# Recognition of a HEPN domain surface by a nanobody

A protein surface that mixes hydrocarbon side chains with polar groups sets a binder two tasks: to cover the hydrocarbon closely, and to supply hydrogen-bond partners for the polar groups it takes out of water. The site studied here, on the pEK499-p136 HEPN domain-containing protein from the Terrabacteria group, was of this kind. Its helices presented leucine, isoleucine and phenylalanine around an asparagine and a threonine, with a strand and a loop alongside.

Target sequence: MEYDEIFQRDFIARTLEIVEQYEKYVMKCVSENQQFEVTLLINCLLGLLVLPKEHCYRSIPNKPIKELEEWGLSPDFIQDWGSEDHHTLPKFVKKLRNAVAHTSLCLHGDGVQITSLEFKDKDGFCAVVPFDNLKTFVTKLAQSVKPPPKNMRDFR

Starting nanobody sequence: QLQLQESGPGLVKPSETLSLTCTVSGGSISLFLYAWGWIRQPPGKGLEWIGDIFSFGITFYNPSLENRVTISVDTSKNQFSLKLSSVTAADTAVYYCARKLGLSLLSPNAYVRGQGTLVTVSS

All structures and effects were computed, with each verdict resting on how a predicted interface was rated rather than on an experiment. Residues are numbered sequentially along each chain, without an antibody numbering scheme.

In the starting model, the nanobody's first two binding loops, CDR1 and CDR2, made hydrogen bonds to target Asn43, and CDR2 also covered the nonpolar surface nearby. CDR3 ran past target Phe36 and Thr39 to the loop bearing Ile114. Each mutant was made from, and compared with, the best design up to that point, called the reference.

1. Leu31Ser in CDR1 was combined with Leu103Phe in CDR3. The backbone of Leu31 had bonded to target Asn43, while Leu103 had touched target Val38 and paired its backbone with that of Ile114. The mutant was predicted to strengthen binding and became the reference. Ser31 only grazed target Asn43, and Phe103 lay against target Gln113. Elsewhere, binder Gly102 gained a hydrogen bond to target Thr39 and binder Phe56 reached target Phe11, although a backbone bond to target Val112 was lost. The aromatic ring may have seated CDR3 more favorably, but neither substitution was tested alone.

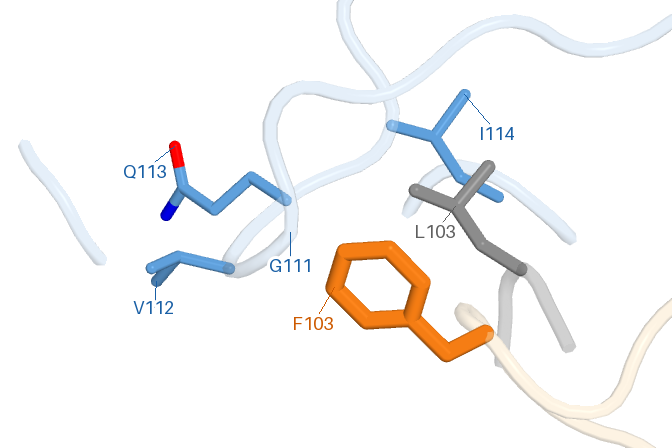
Leu103Phe in an overlay near target Val112, Gln113 and Ile114, with the old side chain gray, the new one orange and target residues blue. Only one of the repeated predictions is pictured each time, with dashes for its possible hydrogen bonds; the text counts only contacts that most of the models share.

2. Tyr34Arg replaced a CDR1 residue whose backbone had made a hydrogen bond to target Asn43. It was predicted to be severely damaging, and the reference was kept. The mutant could not be placed reliably on the target, so its contacts were unknown. Arginine has the same backbone groups as tyrosine, which suggested that the side chain mattered, perhaps because a neutral ring supported the loop better than a flexible cation.

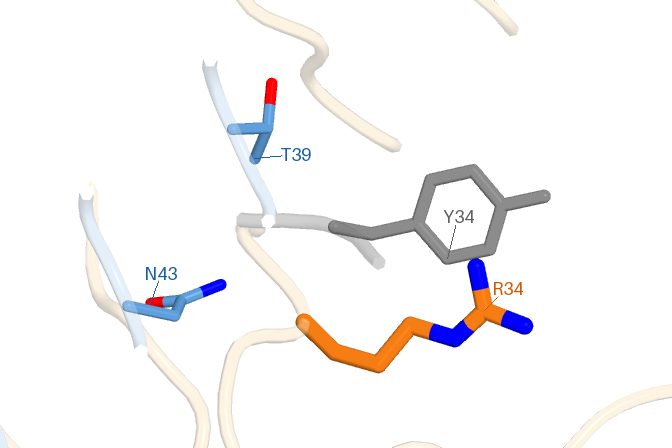
Tyr34Arg in an overlay beside target Thr39 and Asn43.

3. Tyr34Asn and Phe54Leu were introduced together. Tyr34 had supplied its backbone bond to target Asn43, and Phe54 in CDR2 had rested on target Ile42 and Leu46. Binding was predicted to weaken greatly, and the pair was dropped. No dependable arrangement of the complex emerged. Removing two rings near the same target helix probably cost both surface coverage and loop support, though the share of each substitution could not be separated.

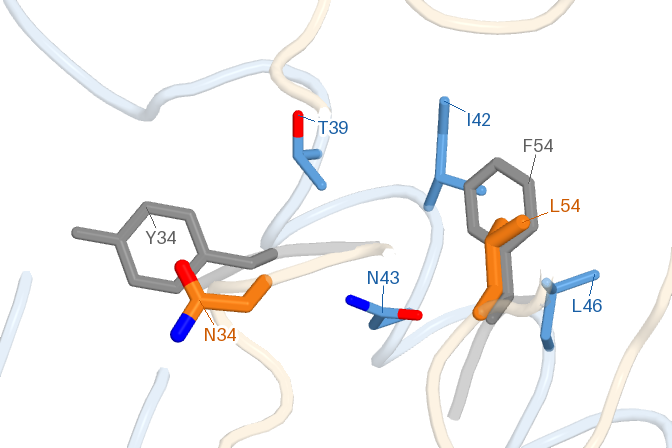
Tyr34Asn and Phe54Leu in an overlay with target Thr39, Ile42, Asn43 and Leu46.

4. Tyr111Asp put a small acidic residue at a CDR3 position that had made no persistent contact with the target. The substitution was predicted to be advantageous and was carried forward. Asp111 had no regular partner on the target either, but binder Leu106 now met target Ile114, and binder Phe56 left target Phe11. These small changes did not explain the result. An indirect effect on loop conformation or overall charge was possible.

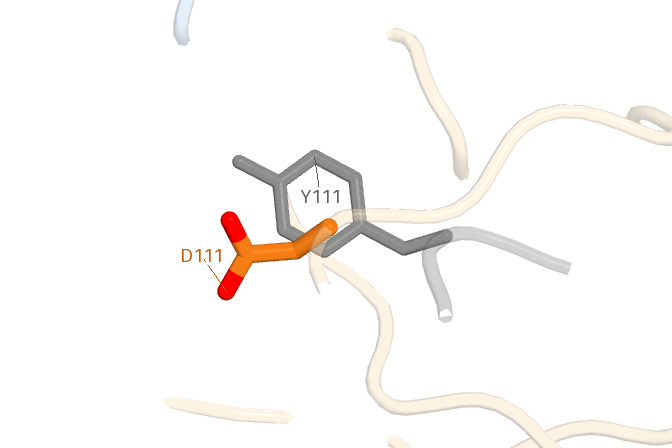
Tyr111Asp, with no target residue near enough to be drawn.

5. Phe32Ile was paired with Leu106Phe. In CDR1, Phe32 had contacted target Phe11, Asn43 and Cys44, with a backbone bond to Asn43; in CDR3, Leu106 had touched target Leu107 and Ile114. The pair was predicted to be tolerated, with no clear gain, so the reference stood. In a shifted complex, Ile32 kept the backbone bond but faced target Gln21, Tyr25 and Leu40, while Phe106 lay on target Leu107. Binder Tyr34 gained target Phe36, and binder Phe56 lost target Leu46 and Val50. Either both substitutions were nearly neutral or their effects cancelled.

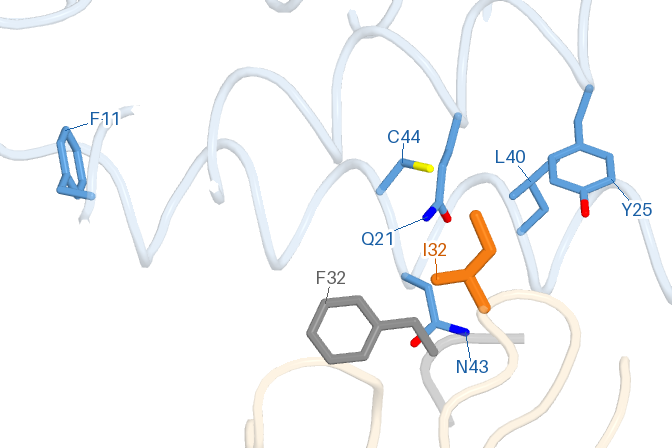
Phe32Ile among target Phe11, Gln21, Tyr25, Leu40, Asn43 and Cys44.

6. Phe54Leu and Phe60Ile exchanged two CDR2 rings for aliphatic groups. In the current reference, Phe54 had covered target Thr39, Ile42 and Leu107, and Phe60 had spanned target Leu105, Cys106, Leu107 and Leu117. A large weakening of binding was predicted, and neither was retained. The nanobody moved, placing Leu54 against target Ile42, Asn43 and Leu46 and leaving Ile60 with target Leu105 alone. CDR1 also changed partners. Nonpolar character by itself appeared insufficient, and at least one position probably needed the breadth of a ring.

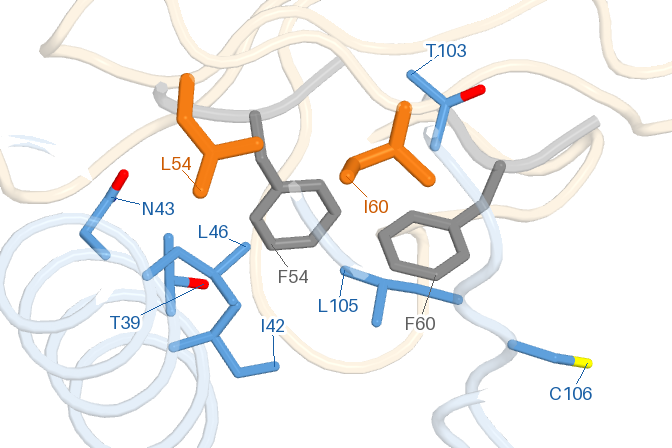
Phe54Leu and Phe60Ile with target Thr39, Ile42, Asn43, Leu46, Leu105 and Cys106.

7. Phe56Ser altered the CDR2 residue that had lain across target Leu46, Gly47, Val50 and Leu51. This mutant was predicted to be highly damaging and was set aside. Its position on the target was uncertain. A glycine among larger helix residues leaves a shallow hollow that a flat ring can cover, and a short, polar serine presumably could not fill it.

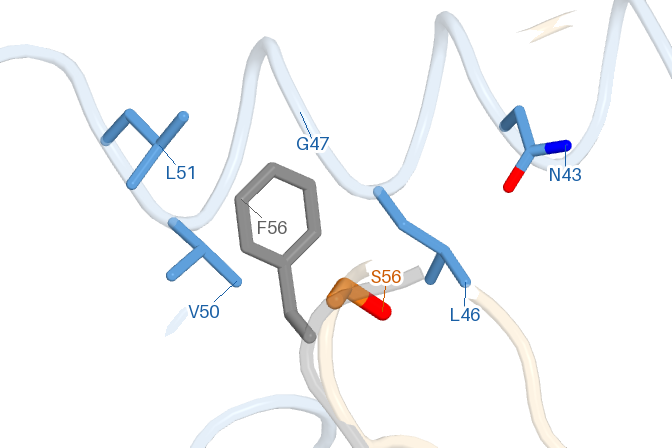
Phe56Ser beside target Leu46, Gly47, Val50 and Leu51.

8. Phe54Asn placed an amide where the ring had met target Thr39, Ile42 and Leu107. It was predicted to weaken binding sharply, leaving the reference unchanged. No trustworthy bound structure was obtained. This single substitution showed that position 54 was sensitive in its own right. Together with the two mutants containing Phe54Leu, it was consistent with a need for a large nonpolar ring over target Ile42.

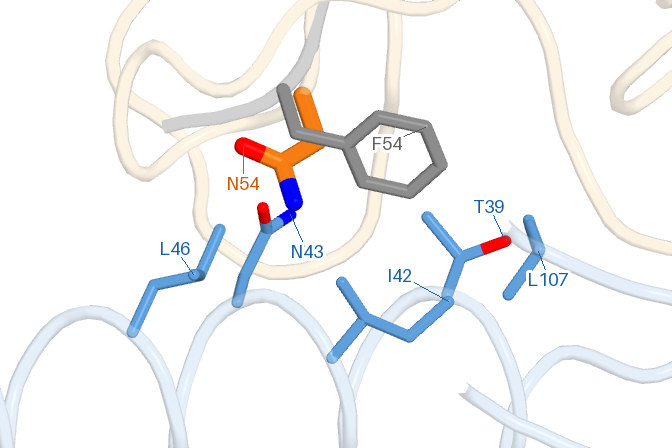
Phe54Asn in an overlay with target Thr39, Ile42, Asn43, Leu46 and Leu107.

9. Leu105Phe enlarged a CDR3 side chain that had touched target Ile114. The change was predicted to be strongly damaging and was not adopted. Phe105 lay instead against target Thr39, Ile42 and Leu107, and binder Phe103 gained contact with target Gln113. The added contacts did not themselves account for the loss. However, the new ring addressed the very residues that binder Phe54 covered in the reference, so crowding was a plausible cause.

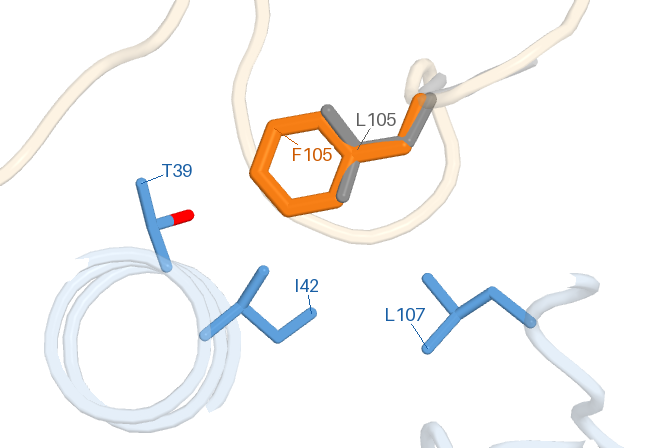
Binder Leu105Phe in an overlay near target Thr39, Ile42 and Leu107.

10. Phe56Tyr and Ile58Val added a hydroxyl to one CDR2 residue and took a carbon from another. Phe56 had covered target Leu46, Gly47, Val50 and Leu51, and Ile58 had touched target Leu46, Val100 and Leu105. Much weaker binding was predicted, and the reference was retained. Tyr56 reached target Phe11 but lost Val50, while Val58 kept only target Leu46. A hydroxyl in nonpolar surroundings, looser packing at position 58, or both could have been responsible.

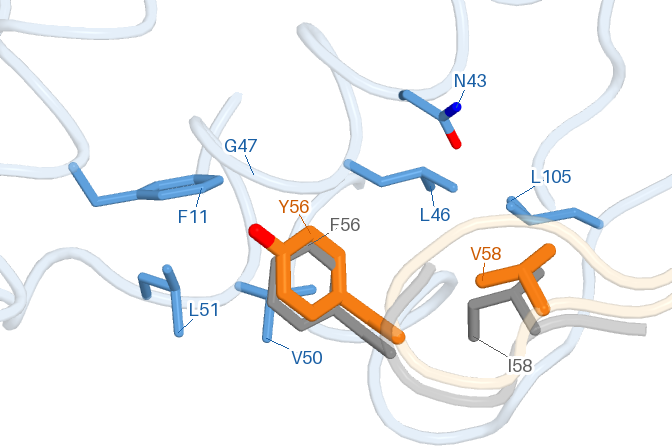
Phe56Tyr and Ile58Val with target Phe11, Leu46, Gly47, Val50, Leu51 and Leu105.

11. Leu106Phe was made alone, at the CDR3 position that had contacted target Leu107 and Ile114. It was predicted to be advantageous, and this mutant became the reference. The ring lay along the target strand, on Leu105 and Leu107, and the nanobody shifted. In CDR1, Phe32 gained target Leu40, and Leu33 and Tyr34 both gained target Phe36. In CDR2, Phe54 left target Thr39, and Phe56 left target Leu46 and Val50. Bridging the two strand leucines may have favored an orientation that engaged CDR1 more fully. Mutant 5 differed from this one only by Phe32Ile, which therefore appeared to have cancelled the benefit.

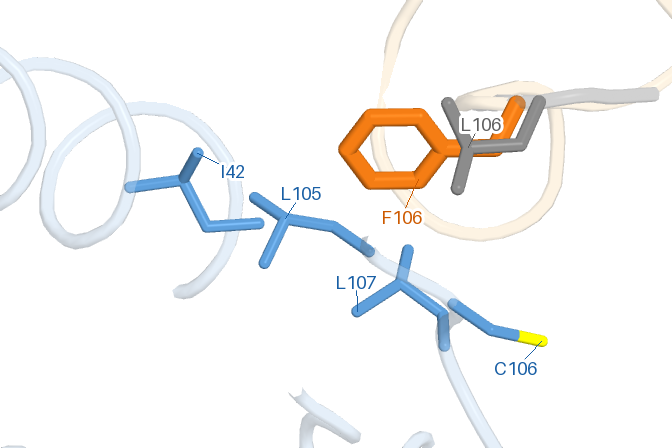
Binder Leu106Phe in an overlay with target Ile42, Leu105, Cys106 and Leu107.

12. Phe60Val was combined with Phe106Tyr. Binder Phe60 had by now settled on target Leu46, Val100, Thr103 and Leu105, and binder Phe106 on target Leu105 and Leu107. The combination was predicted to be very damaging and was discarded. The model gave no reliable placement. Since both rings had bordered target Leu105, shrinking one and making the other more polar may have disrupted a shared nonpolar cluster, although either change might have dominated.

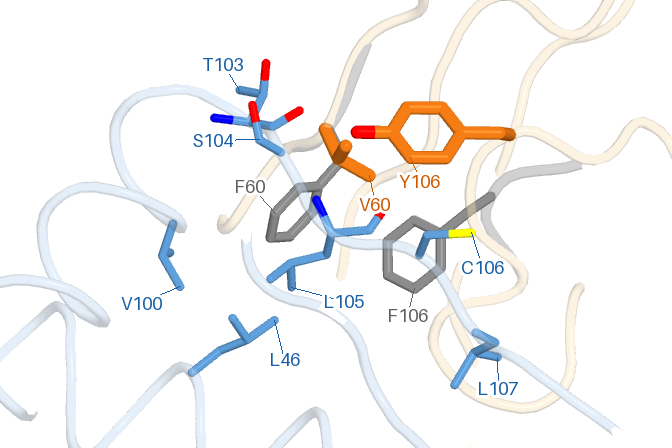
Phe60Val and Phe106Tyr in an overlay with target Leu46, Val100, Thr103, Leu105 and Leu107.

13. Ile58Leu moved the branch point of a CDR2 side chain that had rested on target Leu46 and Val50. Binding was predicted to weaken greatly, so isoleucine stayed. Leu58 touched the same two residues. Farther away, binder Phe32 lost target Leu40 and binder Phe106 lost target Leu105, while binder Gly102 gained a backbone bond to target Gln35. The local contacts offered no explanation, but isoleucine's branching next to the backbone may have helped to set the shape of CDR2.

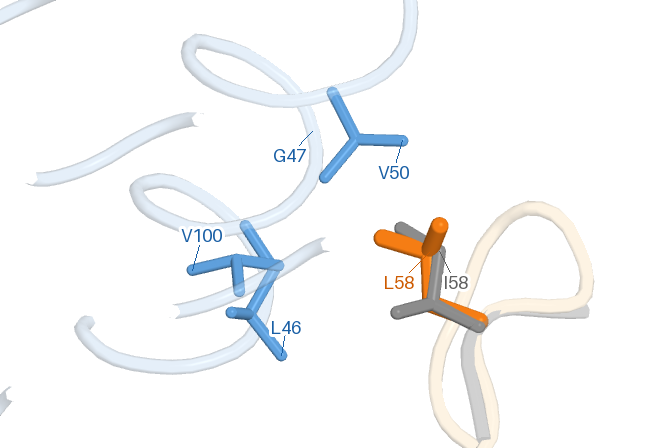
Ile58Leu beside target Leu46, Gly47, Val50 and Val100.

14. Ile58Asp introduced a carboxylate at the same position, opposite target Leu46 and Val50. It was predicted to be severely damaging and was rejected. No bound arrangement could be assigned with confidence. Removing a charge from water to face hydrocarbon is generally costly, and probably contributed here. Yet leucine had also fared poorly, as had valine in a double mutant, so the position seemed to select for shape as well as nonpolar character.

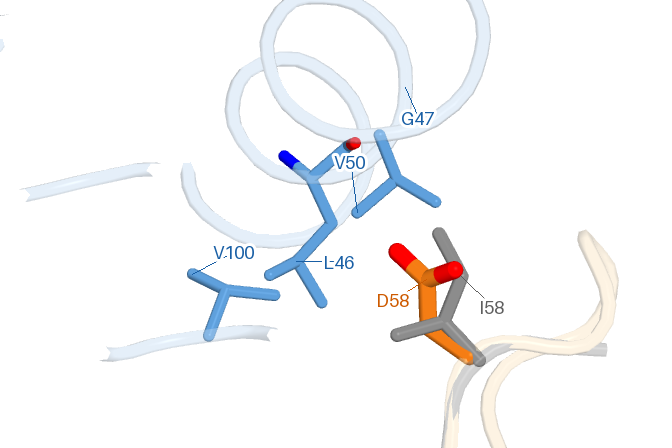
Ile58Asp in an overlay with target Leu46, Gly47, Val50 and Val100.

15. Leu105Pro and Phe106Leu changed adjacent CDR3 residues. Binder Leu105 had touched target Thr39 and Leu107, and binder Phe106 had bridged target Leu105 and Leu107. The mutant was predicted to bind far more weakly and was not kept. Pro105 only brushed target Thr39, and Leu106 returned to target Leu107 and Ile114. The nanobody shifted, recovering earlier CDR2 contacts but losing those of CDR1 with target Phe36 and Leu40. Reversing a favorable substitution probably explained part of the loss, and proline may have added to it by constraining the loop and covering less surface.

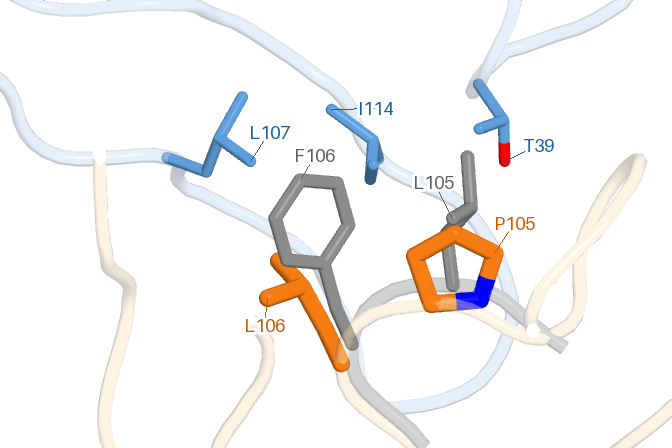
Binder Leu105Pro and Phe106Leu with target Thr39, Leu107 and Ile114.

16. Thr59Ser in CDR2 accompanied Phe103Leu in CDR3. Thr59 had made only glancing contact with target Thr103, whereas binder Phe103 had lain against target Gln35, Gln113 and Ile114, with a backbone bond to Gln35. The pair was predicted to weaken binding, and the reference stood. Ser59 had no lasting target contact. Leu103 preserved the hydrogen bond and the contact with target Ile114 but no longer packed against either glutamine. Loss of a ring able to span those side chains was a reasonable explanation, though an effect of Thr59Ser could not be excluded.

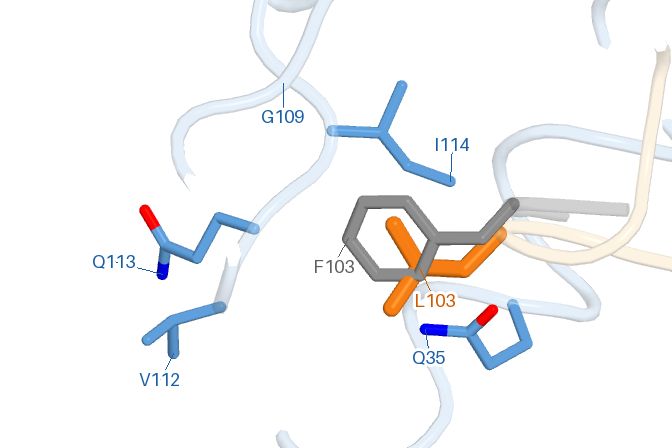
Phe103Leu near target Gln35, Val112, Gln113 and Ile114.

17. Lys100Arg exchanged one cation for another in CDR3, where lysine had scarcely reached target Thr39. The substitution was predicted to be highly damaging, and lysine was retained. Arg100 made similarly marginal contact, but the nanobody shifted. CDR1 lost its packing on target Phe36 and Leu40, while binder Phe54 regained target Thr39 and binder Phe56 regained target Leu46 and Val50. Direct contacts did not explain the effect; the broader guanidinium group may have altered how the loops fitted together.

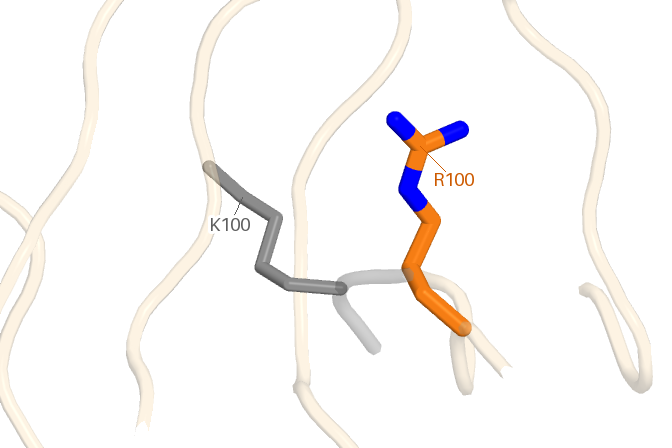
Lys100Arg, with no target residue close enough to be shown.

The best design overall was mutant 11, which carried Leu31Ser, Leu103Phe, Leu106Phe and Tyr111Asp. It was predicted to bind far better than the starting nanobody, and its interface was modelled with moderate confidence.

Final nanobody sequence: QLQLQESGPGLVKPSETLSLTCTVSGGSISSFLYAWGWIRQPPGKGLEWIGDIFSFGITFYNPSLENRVTISVDTSKNQFSLKLSSVTAADTAVYYCARKLGFSLFSPNADVRGQGTLVTVSS

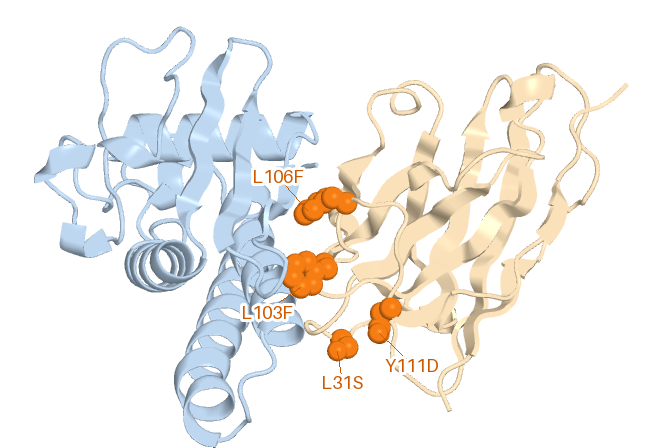
The whole final complex, with the target pale blue, the binder pale orange and the side chains that differ from the start as orange spheres.

The predictions favored a binder that surrounded a few hydrogen bonds with closely fitted nonpolar side chains. Target Asn43 was met by binder Ser55 and the backbones of binder Phe32 and Tyr34, while the CDR3 backbone bonded to target Gln35 and Thr39. CDR2 carried much of the packing, with Phe54 over target Ile42, Phe56 over target Gly47 and Leu51, Ile58 against target Leu46 and Val50, and Phe60 between target Leu46 and Leu105. In CDR1, rings were preferred at positions 32 and 34, near target Leu40 and Phe36. In CDR3, the predictions favored phenylalanine at 106 for the target's strand leucines, leucine at 105 and, on evidence from double mutants only, phenylalanine at 103. Binder Lys100 and Asp111 were preferred despite little or no direct contact.

The changes to avoid, by these predictions, were small polar or charged residues at binder positions 34, 54, 56 and 58, combinations that shrank the CDR2 rings, and phenylalanine in place of binder Leu105. Chemical similarity was no safeguard, since even Ile58Leu and Lys100Arg were predicted to weaken binding greatly.